# Varying a nanobody against an L,D-transpeptidase domain

A tryptophan on a strand of the target offered a broad aromatic surface to the binder, near a helix rich in small and nonpolar residues. The target was an L,D-transpeptidase catalytic domain-containing protein from *Magnetococcus*, and the binder was a nanobody. All structures and binding effects described here were predicted by a model, and experiments might show something different.

Target sequence: MSDSERIALGRRTLYQHGWQGARPALYLHGPSQQLFAYHGDGALWGRWRISTARHGFGNQDGSGCTPTGCHQLGDFIGDGEPIGMRFIGREPTGEVALTPLDPTADYITTRIIRLKGTETGINEGAGVDSFARYIYIHGTPHEAQLGQPVSHGCIRMKSAHLMTLFAGFAPGDQLYIDAGVA

Starting nanobody: QVQLQESGGGLVAAGGSLRLSCAASGNTSNILLMGWYRQAPGKERELVASIFRSGLAEYADSVKGRFTISRDNAKNTVYLAMASLKPEDTAVYYCAALARLPSTVPGRRGPSEIYWGQGTQVTVSS

Predicted complex (target, then binder):
């Protein structure tokens, strides 16, 4: 699948799931590990390599998988903090974690955007709730690994790309997570 | 509420250089990020380079090492210095600005809006 085909697929998918084109929206293409951002008029705004879960896509609590389907962006956390600020429990630690880092630790850096599932029984509700599972978009100090599915459920981004996303998007904006063909 | 005016496009031979400028006017105090996108015929508009008010810059892989983005915060102007130009760089180049709009609800994060210039043609002859 070409980049042009992925861009068109994302736009089409967002419109099919209720995007009306007034606000920017996000489409995550799982097979290519890419996040596409569209301006409200449908024009491509950004195309970023990202990482989803090592265990693949799935909605069950405790699965370690990245959820699928329709979401909204929830809480935006970390405004005013320096790039690389490490977070624990959604709180800034005061430590900037750029490098070197413990390769076995899951580091959440720079900014956090929480995800709210909007499909009751699929990614919202008991046992499958993306928000209750603490699924985030966040930064990582391991930017060389982006493009590989290496997380424990969250969506990892290069900190500079996350700063752009964080600045341009708002709570309630749409995200579709496309696991692709199994 | 933000107007963007690009300049500096034109025809140049392969290996040559151009410098694009984009001046922002209107309600510029809330501009967070400015940058350049390009669109070749039949292709999607793609990011070329962007720069935050702080000076943090990002580049597309295809232009890294050849293009340099800079900004003059006092003039609300961004520049794209393009060197070692290739025919593949032929496109309409659009300036873009991302601005935070004030919220009508005190304490609530206001929406962000992206503004586009009219575009300037860059043509690189082989």
């Amino acid at each position: 699948m070409s980049d042009s085909e992925r861009i068109a697929l994302g736009r089409r998918t967002l419109y099919q799931h209720g995007w009306q084109g007034a606000r920017p929206a996000l489409y995550l293409h799982g097979p290519s590990q890419q996040l596409f951002a569209y301006h409200g008029d449908g024009a491509l705004w950004g195309r970023w390599r990202i990482s989803t879960a090592r265990h693949g896509f799935g909605n069950q609590d405790g699965s370690g998988c990245t959820p699928t389907g329709c979401h909204q962006l929830g809480d935006f956390i970390g405004d005013g903090e320096p790039i690389g600020m490490r977070f624990i429990g959604r709180e800034p630690t005061g430590e900037v974690a750029l490098t070197p880092l413990d390769p076995t630790a899951d580091y959440i850096t720079t900014r956090i955007i929480r995800l709210k599932g909007t499909e009751t029984g699929i990614n919202e509700g008991a046992g499958v709730d993306s928000f209750a599972r603490y699924i985030y978009i966040h930064g990582t100090p391991h930017e060389a690994q982006l493009g590989q599915p290496v997380s424990h459920g969250c969506i990892r981004m290069k900190s500079a790309h996350l700063m752009t996303l964080f600045a341009g998007f708002a709570p309630g904006d749409q995200l579709y997570i496309d696991a692709g063909v199994a | 509420q933000v107007q963007l005016q690009e300049s500096g496009g034109g025809l140049v031979a392969a290996g040559g250089s151009l410098r694009l400028s984009c001046a922002a006017s209107g309600n510029t105090s809330n501009i967070l990020l400015m940058g350049w996108y390009r669109q070749a015929p039949g292709k999607e508009r793609e990011l070329v380079a962007s720069i935050f008010r702080s000076g943090l810059a990002e580049y597309a892989d295809s232009v890294k090492g050849r293009f340099t983005i800079s900004r003059d915060n006092a003039k609300n102007t961004v520049y794209l210095a393009m060197a070692s130009l290739k025919p593949e760089d032929t496109a309409v180049y659009y300036c873009a600005a991302l601005a935070r709009l004030p919220s009508t609800v005190p304490g609530r994060r206001g929406p962000s809006e992206i503004y586009w210039g009219q575009g300037t043609q860059v043509t690189v002859s082989s």

Residues are numbered sequentially along each chain, without an antibody numbering scheme.

In the starting model, the nanobody's Tyr37, Leu98 and Ile114 gathered around that tryptophan, target Trp45. Its binding loops, CDR1 to CDR3, met the target helix around Met163, Thr164 and Ala167. Its Glu44 and Glu58 formed salt bridges with target Arg11 and Lys158, respectively.

Each mutant was built from and compared with the reference, the best design up to that point. All changes were in the nanobody.

## Leu98Asn and Ser112His

In CDR3, Leu98 lay against target Trp45, Ala167 and Gly168, while Ser112 hydrogen-bonded to target Arg23 and the backbone of Ala167. With asparagine and histidine in their places, the mutant ranked far worse. No reliable binding pose emerged. A polar amide on a nonpolar patch or a ring crowding the helix could have been responsible.

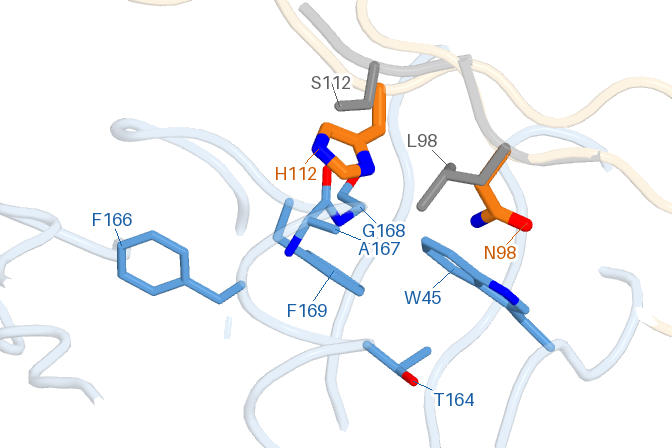
Leu98Asn and Ser112His laid onto the reference pose near target Trp45, Ala167 and Gly168, with old side chains gray, new ones orange and target residues blue. The close-ups each come from a single predicted structure, whose polar contacts are dashed; the text counts only contacts that most of the models share.

## Leu98Asn, Arg109Lys and Ser112Ala

The same two positions were changed along with CDR3's Arg109, which touched target Phe76 and Phe166 and hydrogen-bonded to the latter's backbone. The calculation strongly disfavored this combination, again leaving the pose uncertain. Leu98Asn was common to both mutants and thus a suspect, though neither isolated it.

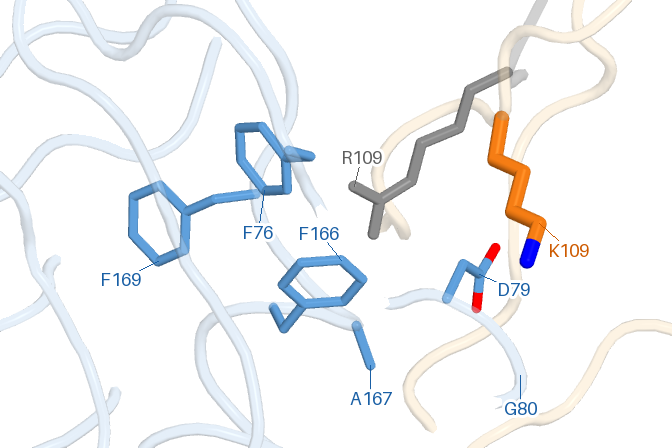
Arg109Lys laid onto the reference pose near target Phe76 and Phe166.

## Glu58Tyr

Glu58 in CDR2 paired with target Lys158 and rested on Ala160. Tyrosine here was predicted to be deleterious. It retained the contact with target Ala160 and added packing and a hydrogen bond with His161, but the salt bridge disappeared. The new contacts apparently did not make up for exchanging a carboxylate for a bulky ring.

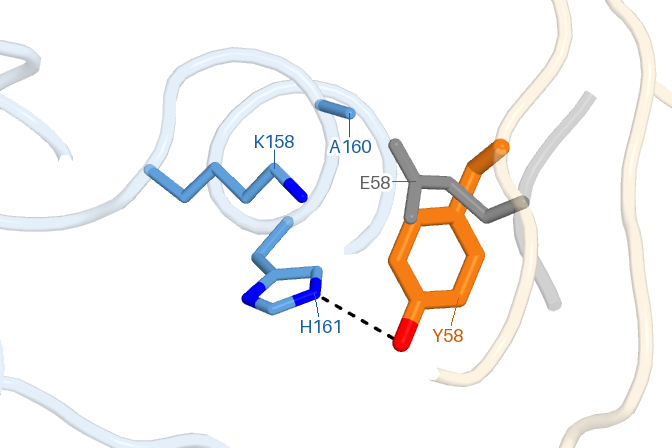
Glu58Tyr beside target Lys158, Ala160 and His161.

## Leu33Tyr

Leu33 in CDR1 sat against target Thr164. Replacing it with tyrosine was predicted to destabilize the complex severely. The model could not place the nanobody with confidence, perhaps because a long, rigid ring did not fit where leucine had met the helix.

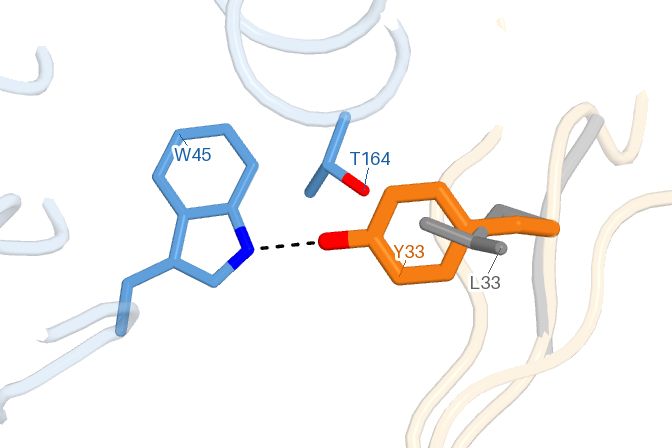
Leu33Tyr near target Trp45 and Thr164.

## Phe52Met, Arg109Thr and Ser112Arg

Phe52 in CDR2 covered target Met163, while Arg109 and Ser112 bonded to the target backbone at Phe166 and Ala167, respectively. Changing all three gave a much worse ranking and no dependable pose. Arginine may have been too large for the serine's place, but the other changes could also have contributed.

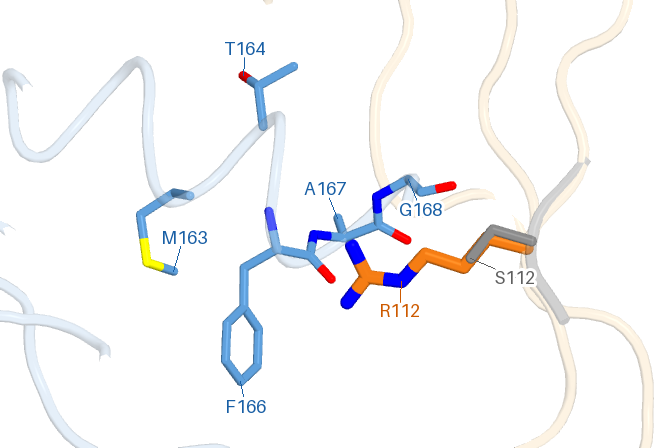
Ser112Arg laid onto the reference pose near target Phe166, Ala167 and Gly168.

## Leu98Glu

This time Leu98, the contact with target Trp45, Ala167 and Gly168, was changed alone. Glutamate was predicted to be strongly deleterious, and the pose was unresolved. Burying a carboxylate means stripping away its water, and this patch probably offered no compensating charge. The result added to the suspicion against the earlier asparagine.

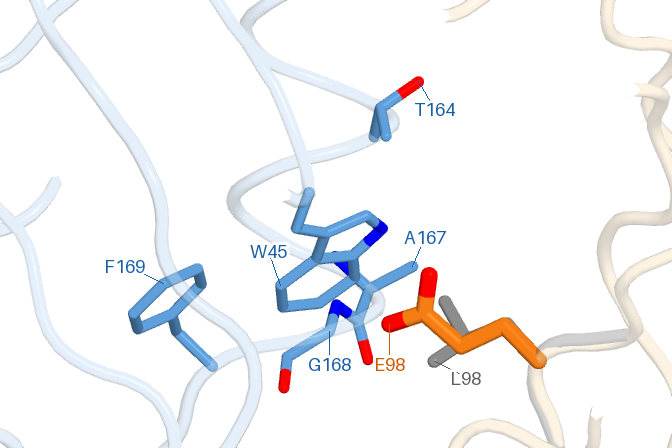
Leu98Glu laid onto the reference pose near target Trp45, Ala167 and Gly168.

## Arg108Gln

Arg108 in CDR3 had no persistent contact with the target. The glutamine mutant ranked better and became the reference. Gln108 made no lasting contact either, although neighboring Arg109 gained a hydrogen bond to the backbone of target Phe169. Removing one of two adjacent positive charges may have let the loop settle differently, but direct contacts did not explain the gain.

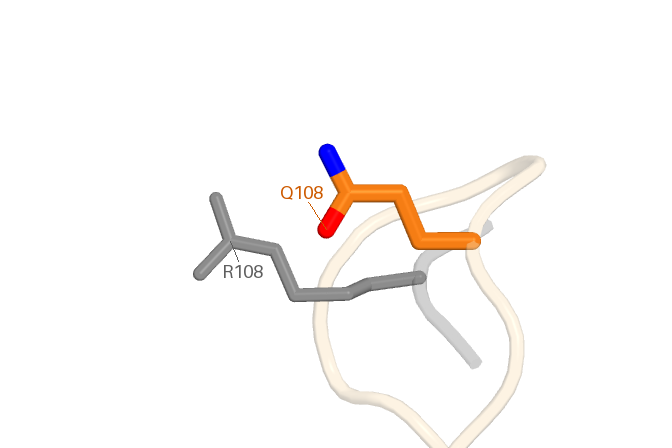
Arg108Gln, with no target residue close enough to be drawn.

## Phe52Leu and Ile114Val

In the new reference, Phe52 touched target Met163 and CDR3's Ile114 touched target His39. Shrinking both was predicted to be beneficial, and the pair was carried forward.

Both smaller residues kept their partners. Framework residue Tyr37 traded a hydrogen bond with target Trp45 for bonding and packing with His39, and the nanobody's Leu56 reached target Met163. Meanwhile, Glu44 left target Ile7, and Glu58 lost its salt bridge to target Lys158, which was evidently dispensable here. Less bulk may have allowed a better seating, though neither change could be credited alone.

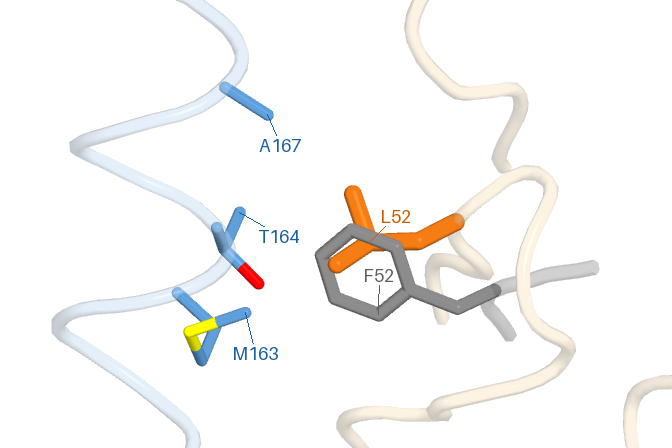
Phe52Leu beside target Met163, Thr164 and Ala167.

## Glu58Asn, Arg100Ser and Pro111Ala

Glu58 now hydrogen-bonded to target Trp48 and Thr164 and touched His161. In CDR3, Arg100 bonded to the backbone of target Ala167 and Phe169, and Pro111 leaned on target Arg23. The triple mutant ranked far below the reference.

Asn58 lost the bond to target Trp48, Ser100 made no stable contact, and Ala111 only grazed target Arg23. Leu98 also slipped off target Trp45. Arginine can donate hydrogen bonds to backbone carbonyls well beyond serine's reach, so its removal was one plausible cause among several.

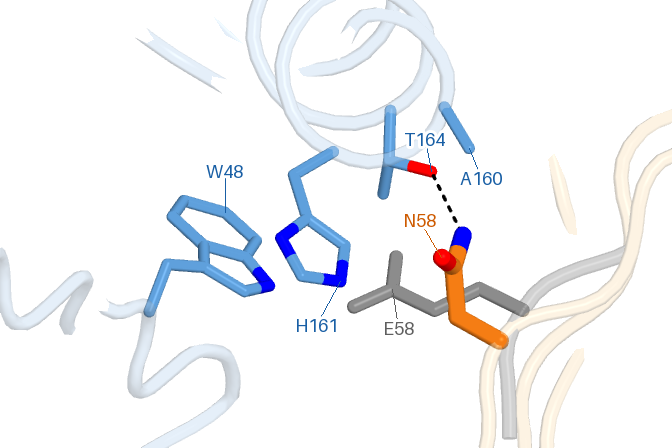
Glu58Asn near target Trp48, His161 and Thr164.

## Leu56Ile and Pro111Glu

Leu56 in CDR2 nestled against target Ile83, Ala160 and Met163, and Pro111 against target Arg23. These changes were heavily disfavored by the calculation. Glu111 formed a salt bridge with target Arg23, but Ile56 retained only target Ile83, and Tyr37 stopped packing against target His39. The ion pair seemingly could not offset poorer nonpolar packing or the loss of proline's rigidity.

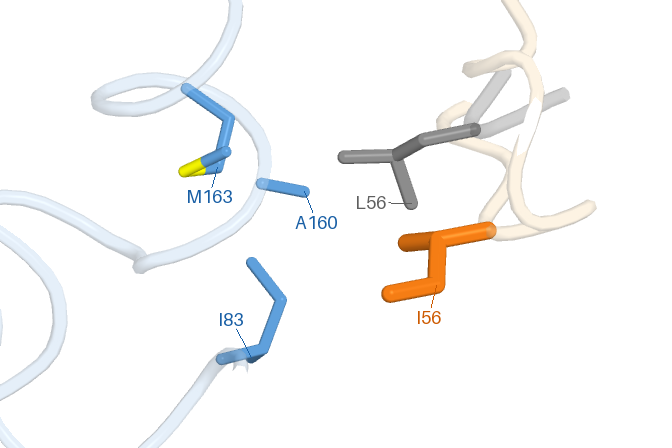
Leu56Ile near target Ile83, Ala160 and Met163.

## Ser29Phe, Leu32Asp and Arg109Pro

In CDR1, Ser29 had no regular partner, and Leu32 only brushed target Ala167 and Gly168. Arg109 lay on target Phe76, Phe166, Ala170 and Pro171, paired with Asp79, and bonded to the backbone of Phe166 and Phe169. The three changes together were predicted to stabilize the complex, making this mutant the reference.

Pro109 gave up the polar bonds but still packed against target Phe76, Ala170 and Pro171. Arg100 picked up the bond to target Phe166, and Leu33 gained packing on target Trp45 and Thr164. Phe29 and Asp32 made little or no contact. Proline may have stiffened CDR3 while suiting the nonpolar surface, although indirect effects from CDR1 remained possible.

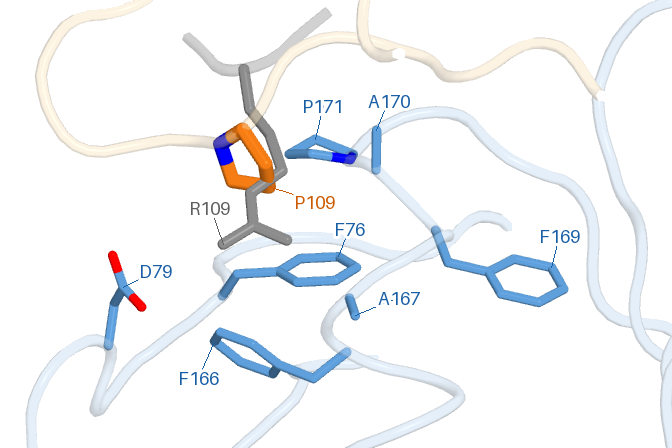
Arg109Pro near target Phe76, Asp79, Ala170 and Pro171.

## Leu52Pro

Leu52 rested on target Met163. With proline in this position, the design ranked much worse. Pro52 lost that contact and scarcely reached target Ala167. In the framework, Leu47 gained contact with target Trp45, while Trp116 left target Ala43. Proline was probably too short to cover the methionine and may also have distorted CDR2.

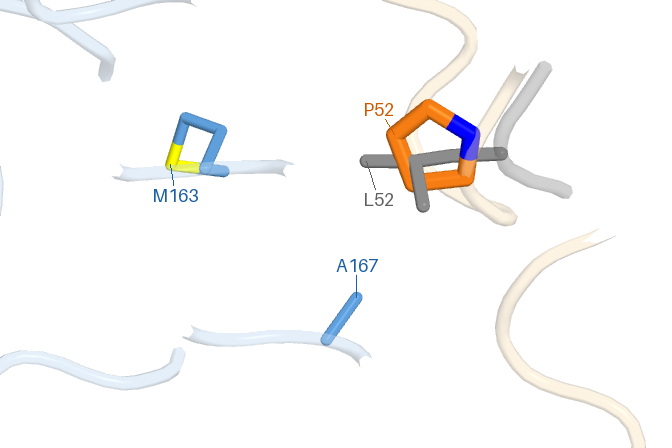
Leu52Pro near target Met163 and Ala167.

## Leu52Phe and Val114Phe

Leu52 and Val114 contacted target Met163 and His39, respectively. Placing phenylalanine at both was predicted to be highly deleterious. The rings kept those partners, with Phe52 adding target Ala167 and Phe114 adding target Trp45. Several starting contacts returned, including Glu58's salt bridge, but Tyr37 lost target His39 and Leu33 lost target Trp45. The extra bulk appeared to undo the seating reached with the smaller pair.

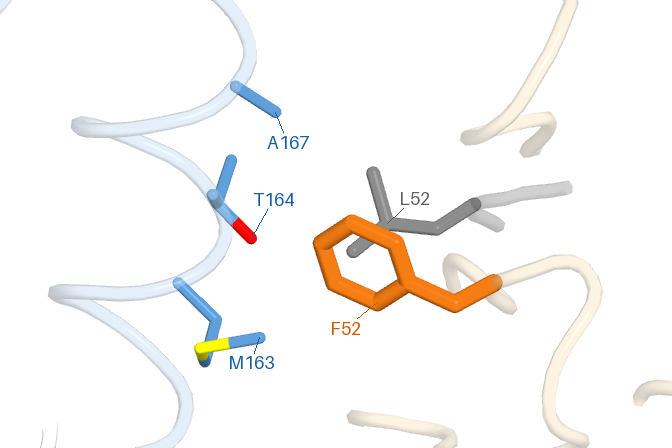
Leu52Phe beside target Met163, Thr164 and Ala167.

## Gln108Ala

Although it had first made no contact, Gln108 in this reference packed against target Asp75, Phe76 and Pro171 and hydrogen-bonded to the backbone of Phe76. The calculation disfavored alanine, which retained only a glancing contact with target Pro171. Glutamine's length and amide had likely become useful in their own right.

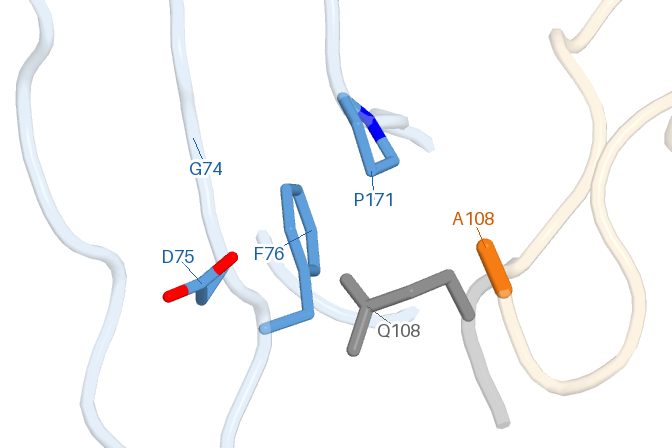
Gln108Ala near target Asp75, Phe76 and Pro171.

## Leu98Phe

Leu98 now lay against target His39 and Trp45. The phenylalanine mutant ranked worse. It kept both partners, but the rest of CDR3 shifted: Arg100 came off target Gly168, Pro109 came off target Ala170, and Ser112 reverted to its starting contacts. A nonpolar ring seemed more tolerable than glutamate had been, yet too large to leave the loop undisturbed.

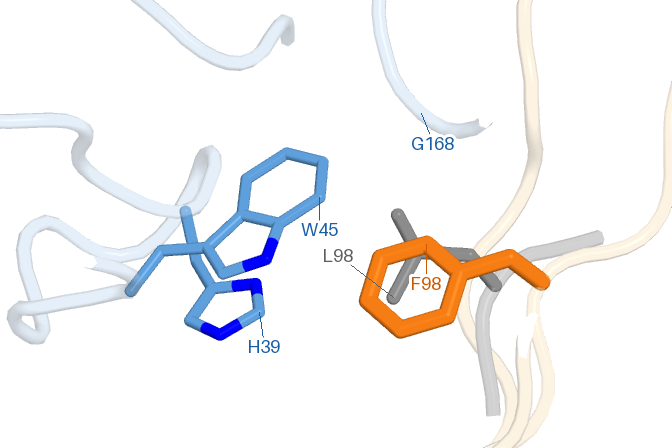
Leu98Phe beside target His39, Trp45 and Gly168.

## Leu33Met, Glu58Lys and Val114Ala

Leu33 touched target Trp45 and Thr164, Glu58 touched target His161, and Val114 touched target His39. This combination was predicted to destabilize the complex greatly, and it yielded no trustworthy pose. Lys58 may have been repelled by target Lys158, while the other changes may have loosened the packing, but their effects could not be separated.

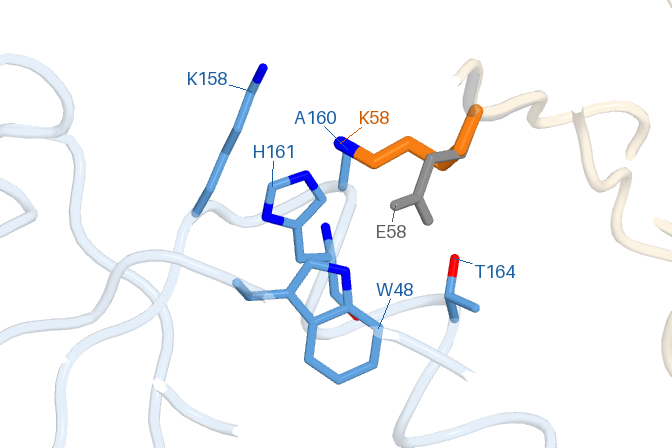
Glu58Lys laid onto the reference pose near target Lys158 and His161.

## The final design and what the predictions favored

The best design carried Ser29Phe, Leu32Asp, Phe52Leu, Arg108Gln, Arg109Pro and Ile114Val. It ranked far better than the start, and its interface was predicted with confidence.

Final nanobody: QVQLQESGGGLVAAGGSLRLSCAASGNTFNIDLMGWYRQAPGKERELVASILRSGLAEYADSVKGRFTISRDNAKNTVYLAMASLKPEDTAVYYCAALARLPSTVPGQPGPSEVYWGQGTQVTVSS

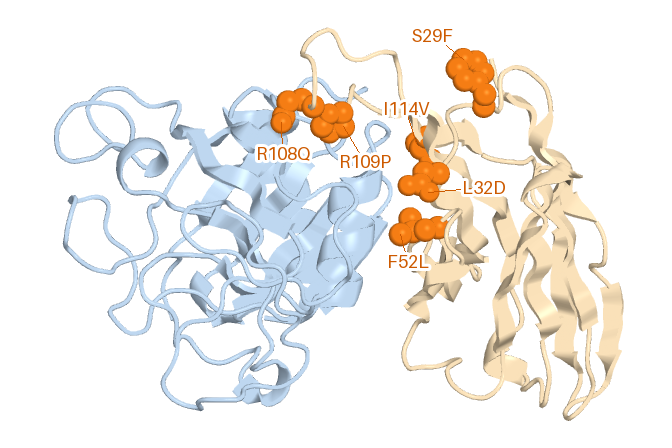
The final complex, with the target pale blue, the nanobody pale orange and side chains that differ from the start as orange spheres.

The predictions favored aliphatic side chains of modest size at the center of the interface. Nanobody Leu33, Leu98 and Val114 covered the patch formed by target Trp45 and His39, with Tyr37 hydrogen-bonding to the histidine. Nanobody Leu52 and Leu56 covered target Met163.

Along CDR3, the preferred design used the long donor Arg100 and the small Ser112 to bond to the target backbone from Phe166 to Phe169. Gln108 supplied an amide for the backbone of target Phe76, and Pro109 a compact nonpolar surface against its side chain. Among these residues, single changes directly supported only Leu33, Leu52, Leu98 and Gln108.

The calculations argued against aromatic rings at nanobody positions 33, 58 and 98, a carboxylate at 98, proline at 52, alanine at 108, and enlarging 52 and 114 together. Mutants that gained a salt bridge while losing packing also ranked worse, suggesting that this target rewarded a close, uncrowded fit more than added charge pairs.